# Swapping side chains on a minibinder for an Aha1-like domain

A tryptophan sits on a strand of our target, near a helix studded with acidic side chains. The target is an Activator of Hsp90 ATPase homologue 1/2-like C-terminal domain-containing protein from the Terrabacteria group, and the design is a 64-residue minibinder. All structures and binding effects here are computed predictions, not experimental findings.

Target: MAVKSKPVVTLNTPSDRELVITAVVDAQRRLVWETCTKPEHVKRWWGPRRFTMTVCEIDLRPGGAWRYALRDNDTGREDGWSGVYREIAAPERAVYTEGWEAMPGHDYLVTVSYVEKDSKTTITSRLQYKSIEDRDGHLQSGMEPGMRETYDRLGEHLATLA

Starting binder: MKKITLEELKKLVEDTGNEDMIKRFKVIVAYFSANGFSENDVPDELIELVKELFKKYLGIDLER

A model of the two together, with the target as the first chain:
């Protein structure tokens, strides 16, 4: 039985308008791609643990829209995130816009790549913001704990599939 | 220990008249607000960021 490890997650700021999140997960690239792009999987892991996904819509093609909605289990508040895919190169790369619907006009560009090595997949997400203010506001308001929980949940879900 | 409201903090920043500082403040507040906080007792992290804005844009040590 293979030992399943918690995802190794790093966050870097290579410029004043970018964040790069790298997560190393213990799963093959094809499985990781499907887990990150199919609604039946995404609804199981996306979001911090306190939240329940109430909407998961993915039209996985260039020009296709996507939308997630989360309900805060403590307060009942619902928030939405949405965007449009620009590029799809399954199973290795996607480019899409992403915006928190509470912050209209402050969407950012996400480039996600998946690289497999030694039976593990490195997921690299590069977030490119419209302004320094957007990057700083997102990062400094405390996004990191929730982001880390989300990747922990991804790793847990992947382990159920292996 | 000083308790400050979001409205008081907004007025403090807006009264500077510094458009770049106000623009940055508004985005930062929007992100904090979206994550939730008490408007009657804003998070220390937000207060610290405002102190940094005053230092950076105006050269003022706002607190202490």
């Amino acid at each position: 039985m293979a030992v399943k490890s918690k995802p190794v997650v790093t966050l870097n700021t290579p410029s004043d308008r970018e964040l790069v999140i790298t997560a190393v997960v213990d799963a093959q690239r094809r499985l990781v791609w499907e887990t990150c792009t199919k609604p039946e999987h995404v609804k199981r892991w996306w979001g911090p643990r306190r939240f329940t996904m109430t909407v998961c819509e993915i039209d996985l093609r260039p020009g296709g829209a996507w939308r997630y909605a989360l309900r805060d289990n403590d307060t009942g508040r619902e928030d939405g995130w949405s965007g449009v895919y620009r590029e799809i190169a399954a199973p290795e790369r996607a480019v899409y816009t992403e915006g928190w619907e509470a912050m209209p006009g402050h969407d950012y560009l996400v480039t996600v790549s998946y690289v497999e090595k030694d039976s593990k997949t490195t997921i690299t997400s590069r977030l490119q913001y419209k302004s320094i203010e957007d990057r700083d506001g997102h990062l400094q308001s405390g996004m990191e704990p929730g982001m880390r929980e989300t990747y922990d949940r991804l790793g847990e879900h992947l382990a159920t599939l292996a | 220990m000083k308790k400050i409201t979001l409205e008081e903090l907004k007025k403090l920043v807006e009264d500077t008249g510094n458009e770049d500082m106000i623009k940055r403040f508004k985005v930062i507040v929007a992100y904090f607000s979206a994550n939730g906080f008490s408007e009657n007792d804003v998070p220390d992290e937000l207060i610290e960021l405002v102190k940094e804005l005053f230092k950076k844009y105006l050269g003022i040590d706002l607190e202490r």

Each variant is built on the incumbent, the best design so far, and compared with it. Residues numbered up to 64 below are the binder's, and higher numbers are the target's.

## I28S

I28 lies in helix 2 of the starting binder, which has no reliable placement on the target. How does a small, polar serine compare in predicted affinity?

Prediction: It falls short of the incumbent. This variant cannot be placed either, so no contacts explain the drop.

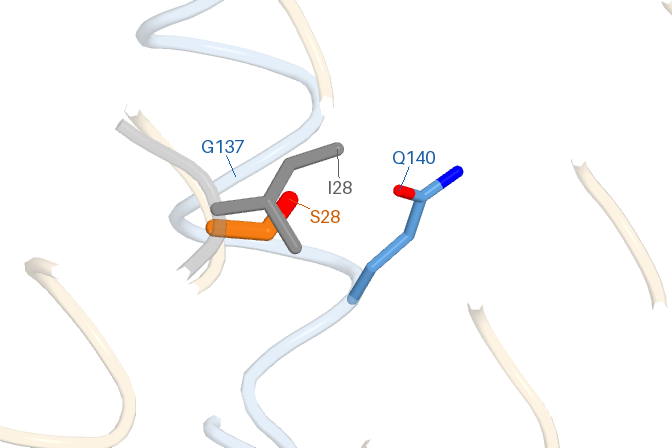
I28S near target G137 and Q140, with the old side chain gray, the new one orange and target residues blue. Each close-up shows one of several predicted models, with close polar atoms joined by dashes; a bond that most other predictions lack is treated as absent in the text.

## E45P, K56R and Y57E

All three positions lie in helix 3, with no dependable contacts so far. Where does this variant stand in modelled binding?

Prediction: Far ahead, and it becomes the incumbent. R56 rests against target I132 and forms a salt bridge with E133, P45 grazes Q140, and E57 finds no steady partner. Arginine plausibly suits the acidic helix, but the three swaps share the credit.

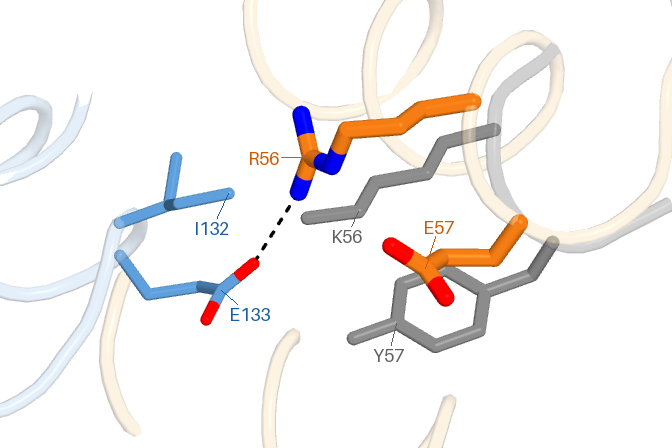
K56R and Y57E near target I132 and E133, with the old binder laid onto the new pose.

## Y31F and A34Q

In helix 2, Y31 nestles among target W100, M103, D134, G137 and H138, hydrogen-bonding to D134. A34 touches W100, and its backbone bonds to R77. Would these swaps loosen the predicted grip?

Prediction: Yes, it would loosen. Q34 still reaches R77 and W100, but F31 loses W100 and the D134 bond, and binder N35 loses a bond to S141. The missing hydroxyl is a likely cause, though it is not isolated.

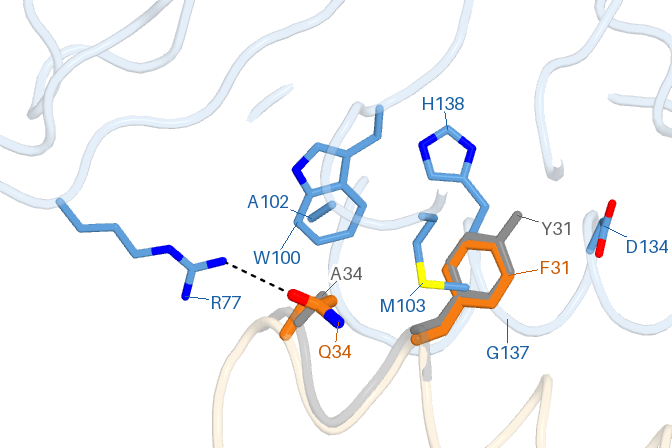
Y31F and A34Q with target R77, W100, M103, D134 and H138.

## I28L and L49V

I28 leans on target E133, while L49 in helix 3 lies against D136 and Q140. How does this pair compare in predicted affinity?

Prediction: It falls far short. V49 keeps only Q140, and L28 merely brushes D136, G137 and Q140. Binder R24 switches its salt bridge from E133 to D136, and Y31 and N35 each lose a hydrogen bond, suggesting a shifted interface.

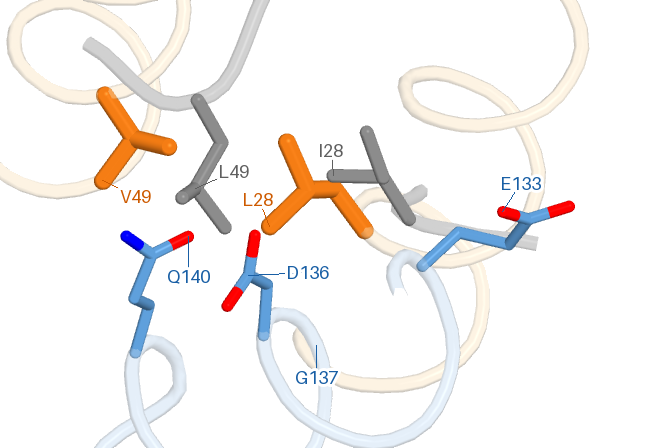
L49V and I28L with target E133, D136, G137 and Q140.

## A30Q, F32R and N35H

Along helix 2, A30 touches target M103, F32 covers Q140 and S141, and N35 hydrogen-bonds to the side chain and backbone of S141. Where does this variant stand in modelled binding?

Prediction: Far behind. The binder no longer settles reliably on the target. Disturbing both partners of S141 may be responsible, but the swaps cannot be separated.

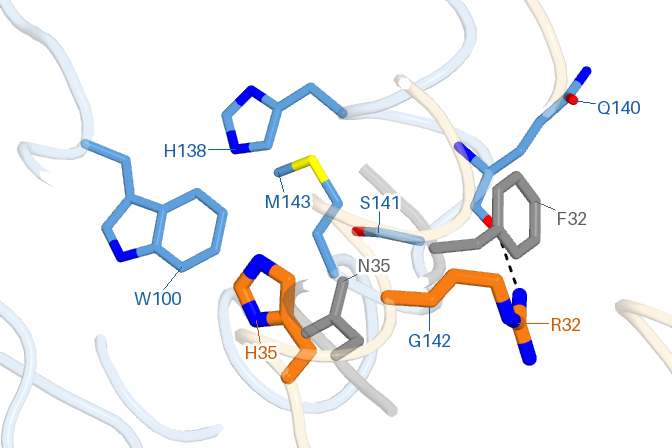
F32R and N35H with target W100, H138, Q140 and S141.

## I28L

This time I28, which touches target E133, changes alone. Would leucine weaken the predicted grip?

Prediction: No, it stays about the same, and the incumbent remains. L28 keeps the E133 contact. The earlier large loss therefore points to L49V, alone or in combination, perhaps because valine has less reach.

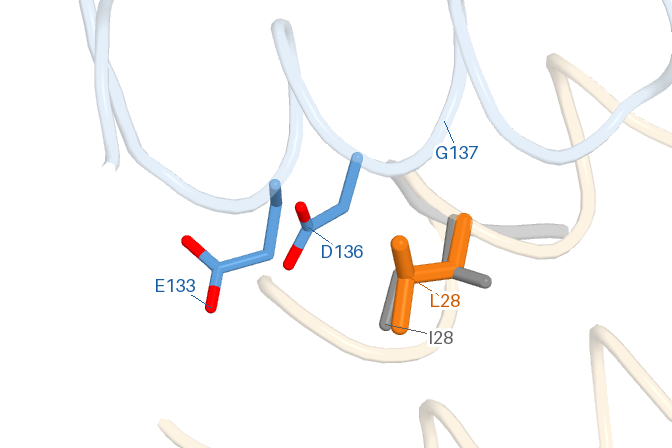
I28L with target E133, D136 and G137.

## A34G

A34 sits against target W100 and makes a backbone hydrogen bond to R77. How does removing its methyl group affect predicted affinity?

Prediction: The variant falls far short. G34 only skims those residues, and N35 loses a bond to S141, although binder V27 gains contact with D134. Glycine probably costs both packing and helix rigidity.

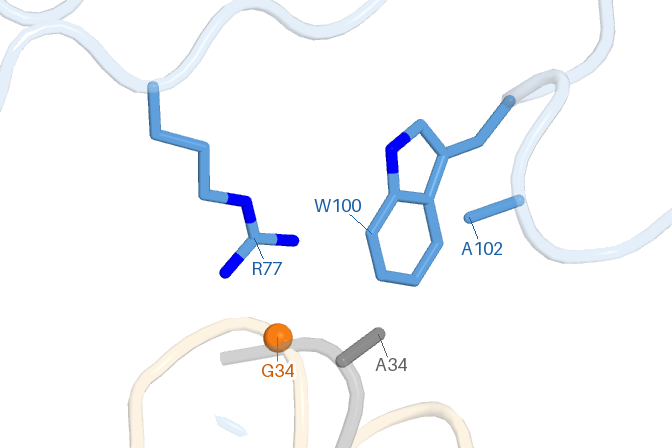
A34G with target R77, W100 and A102.

## R24M, Y31F and N35D

In helix 2, R24 forms a salt bridge with target E133, Y31 bonds to D134, and N35 to S141. Where does changing all three leave modelled binding?

Prediction: Far behind the incumbent. No dependable pose emerges. Removing a positive charge and a hydroxyl while adding an acid plausibly suits this acidic surface poorly.

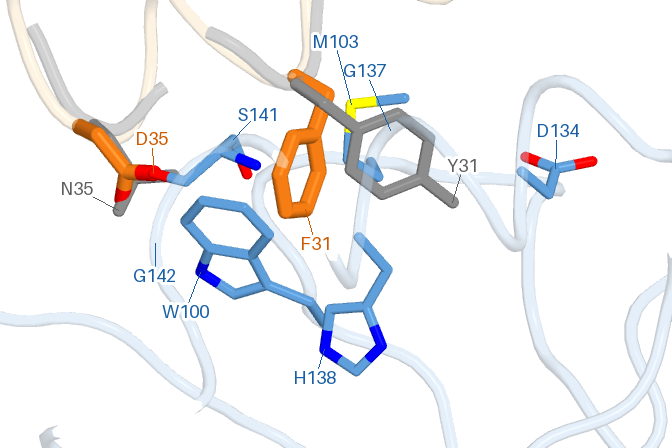
Y31F and N35D near target W100, D134 and S141, with the variant laid onto the earlier design's pose.

## F32H and R56F

F32 covers target Q140 and S141, while R56 touches I132 and pairs with E133. Would this variant be expected to lose grip?

Prediction: Yes, a great deal. Its placement becomes uncertain. Histidine is more polar than F32, and phenylalanine cannot replace the R56 salt bridge, so either swap could contribute.

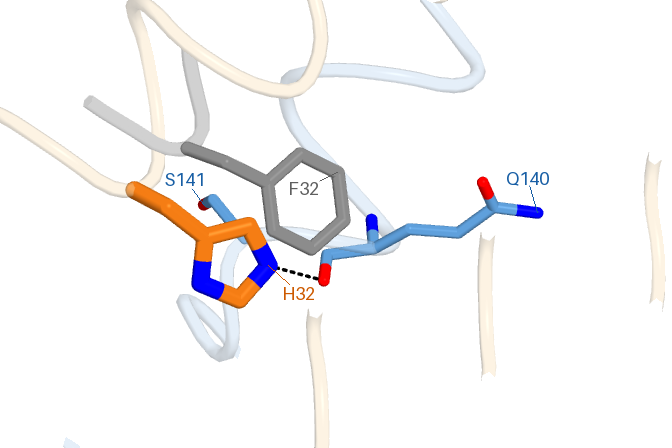
F32H with target Q140 and S141.

## R24K

R24 lies against target E133 and forms a salt bridge with it. How does lysine, also positive, compare in predicted affinity?

Prediction: It outperforms the incumbent and replaces it. K24 still touches E133 but lacks the salt bridge, and binder E57 now sits near that same acid. These contacts do not explain the gain.

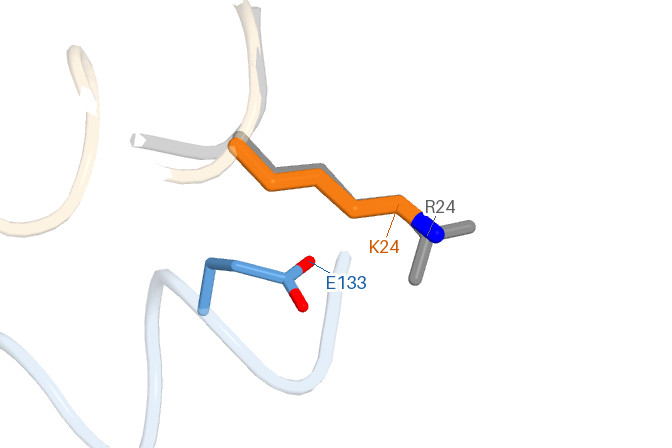
R24K with target E133.

## A30M

A30 meets target M103, a loop residue. Where does the longer methionine stand in modelled binding?

Prediction: About level, so alanine stays. M30 also touches M103, while N35 loses its bond to the S141 backbone. There seems to be room here, but no net reward for filling it.

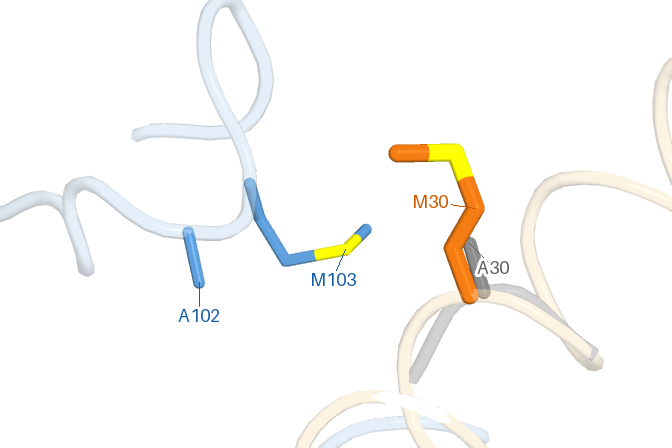
A30M with target A102 and M103.

## K24R, V27I and D61E

K24 touches target E133, and V27, a turn along helix 2, touches H106 and E133. D61, in a loop, has no steady partner. Would these swaps loosen the predicted grip?

Prediction: Yes, it would loosen. R24 regains its salt bridge, I27 adds D134, and E61 stays free. The added contacts do not explain the loss, although undoing R24K may contribute.

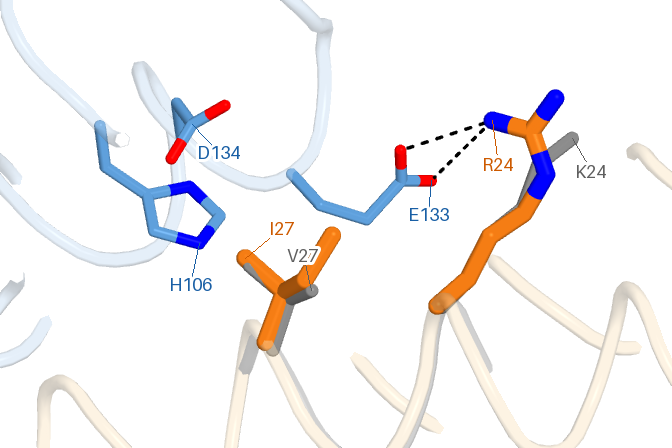
V27I and K24R with target H106, E133 and D134.

## F32V

F32 lies across target Q140 and S141. How does a smaller hydrophobic residue compare in predicted affinity?

Prediction: It falls far short. This single swap leaves the binder without a reliable pose. Valine probably cannot cover the same surface as the ring, and it is less suited to a helix.

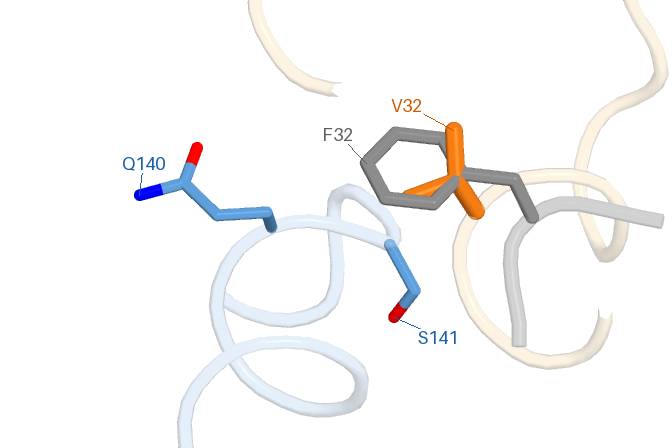
F32V with target Q140 and S141.

## A34G and D44E

A34 contacts target W100 and R77, while D44 in helix 3 has no lasting contact. Where does this pair stand in modelled binding?

Prediction: Behind the incumbent. G34 keeps the backbone bond to R77 but loses W100, and E44 gains no partner. Both glycine variants weaken the W100 contact, suggesting that the methyl group matters.

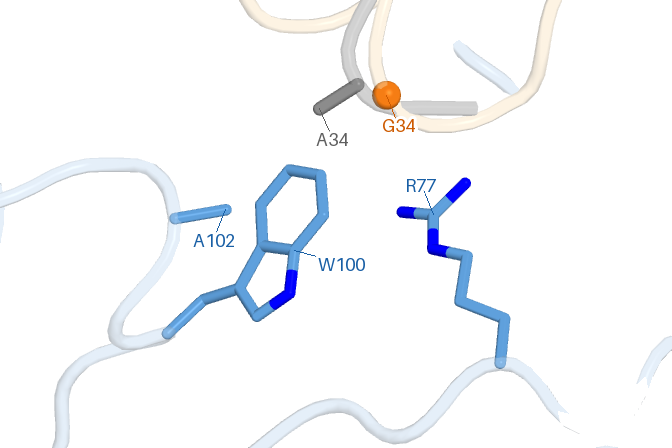
A34G with target R77, W100 and A102.

## I28L with K24 in place

I28 still rests on target E133, now alongside binder K24. Would leucine cost predicted grip in this setting?

Prediction: No, it is about unchanged, and isoleucine stays. L28 touches E133, though N35 loses its bond to the S141 backbone. Either isomer appears to fit.

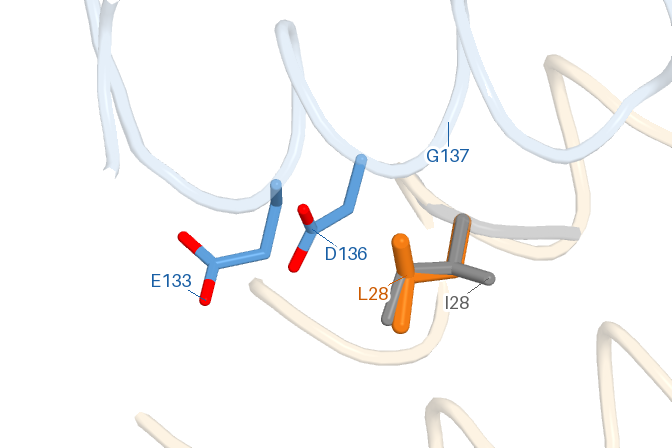
I28L with target E133, D136 and G137.

## K24N and F32R

K24 touches target E133, and F32 covers Q140 and S141. How does this variant compare in predicted affinity?

Prediction: It falls far short. As with every replacement of F32, no trustworthy pose remains. Losing the phenyl ring is a likely cause, though losing lysine's charge may add to it.

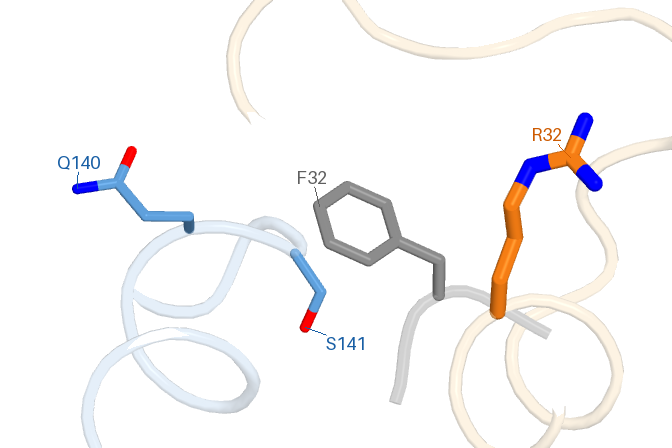
F32R near target Q140 and S141, with the variant laid onto the earlier design's pose.

## E52S and R64V

E52 in helix 3 sits near target D136, acid beside acid. R64, in the terminal loop, has no steady contact. Where does this pair stand in modelled binding?

Prediction: Ahead, making it the incumbent. Neither new residue holds on to the target, but binder P45 now settles against Q140. Relief of charge repulsion is plausible, although neither swap is tested alone.

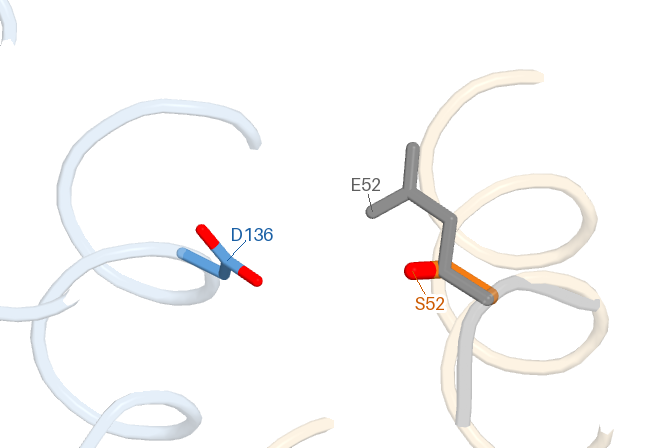
E52S with target D136.

## N35A and L49A

N35 makes hydrogen bonds to target S141, and L49 lies against D136 and Q140. Would trimming both to alanine loosen the predicted grip?

Prediction: Yes, greatly. A35 only grazes R77, W100 and S141, and A49 scarcely reaches Q140. A new salt bridge from binder R56 to D136 apparently cannot make up for the lost bonds and packing.

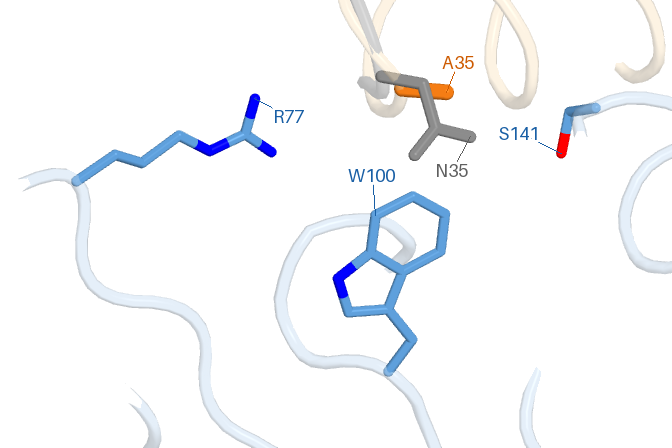
N35A with target R77, W100 and S141.

## The final design

The best design is the E52S and R64V variant, which also carries E45P, K56R, Y57E and R24K. It is predicted to bind far better than the start, with a confidently modelled interface.

Final binder: MKKITLEELKKLVEDTGNEDMIKKFKVIVAYFSANGFSENDVPDPLIELVKSLFKRELGIDLEV

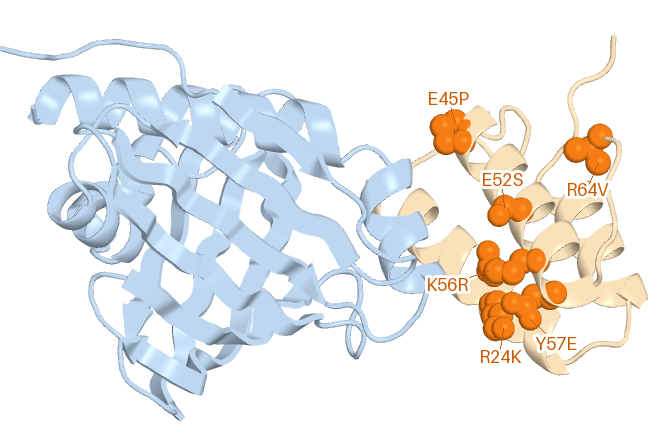
The final complex, with the target pale blue, the binder pale orange and side chains that differ from the start as orange spheres.

## What this target wants

The predictions favor an interface carried by binder helix 2. Phenylalanine at 32 covers target Q140 and S141, and alanine at 34 meets W100 and R77. Single swaps support both choices. Tyrosine at 31 and asparagine at 35 supply hydrogen bonds to D134 and S141, though their support comes from combined swaps. Near target E133, lysine is favored over arginine at 24, with valine retained at 27 and either isoleucine or leucine at 28. Position 30 accepts alanine or methionine.

On helix 3, the favored designs have proline at 45 and leucine at 49 against target Q140, a neutral serine at 52, and arginine at 56 pairing with E133, all on evidence from grouped swaps.

The predictions argue against replacing F32, putting glycine at 34 and, less certainly, shortening L49, removing the polar groups at 31 and 35, or placing an acid beside target D136. They also caution against chasing salt bridges, since gaining one does not always improve modelled binding.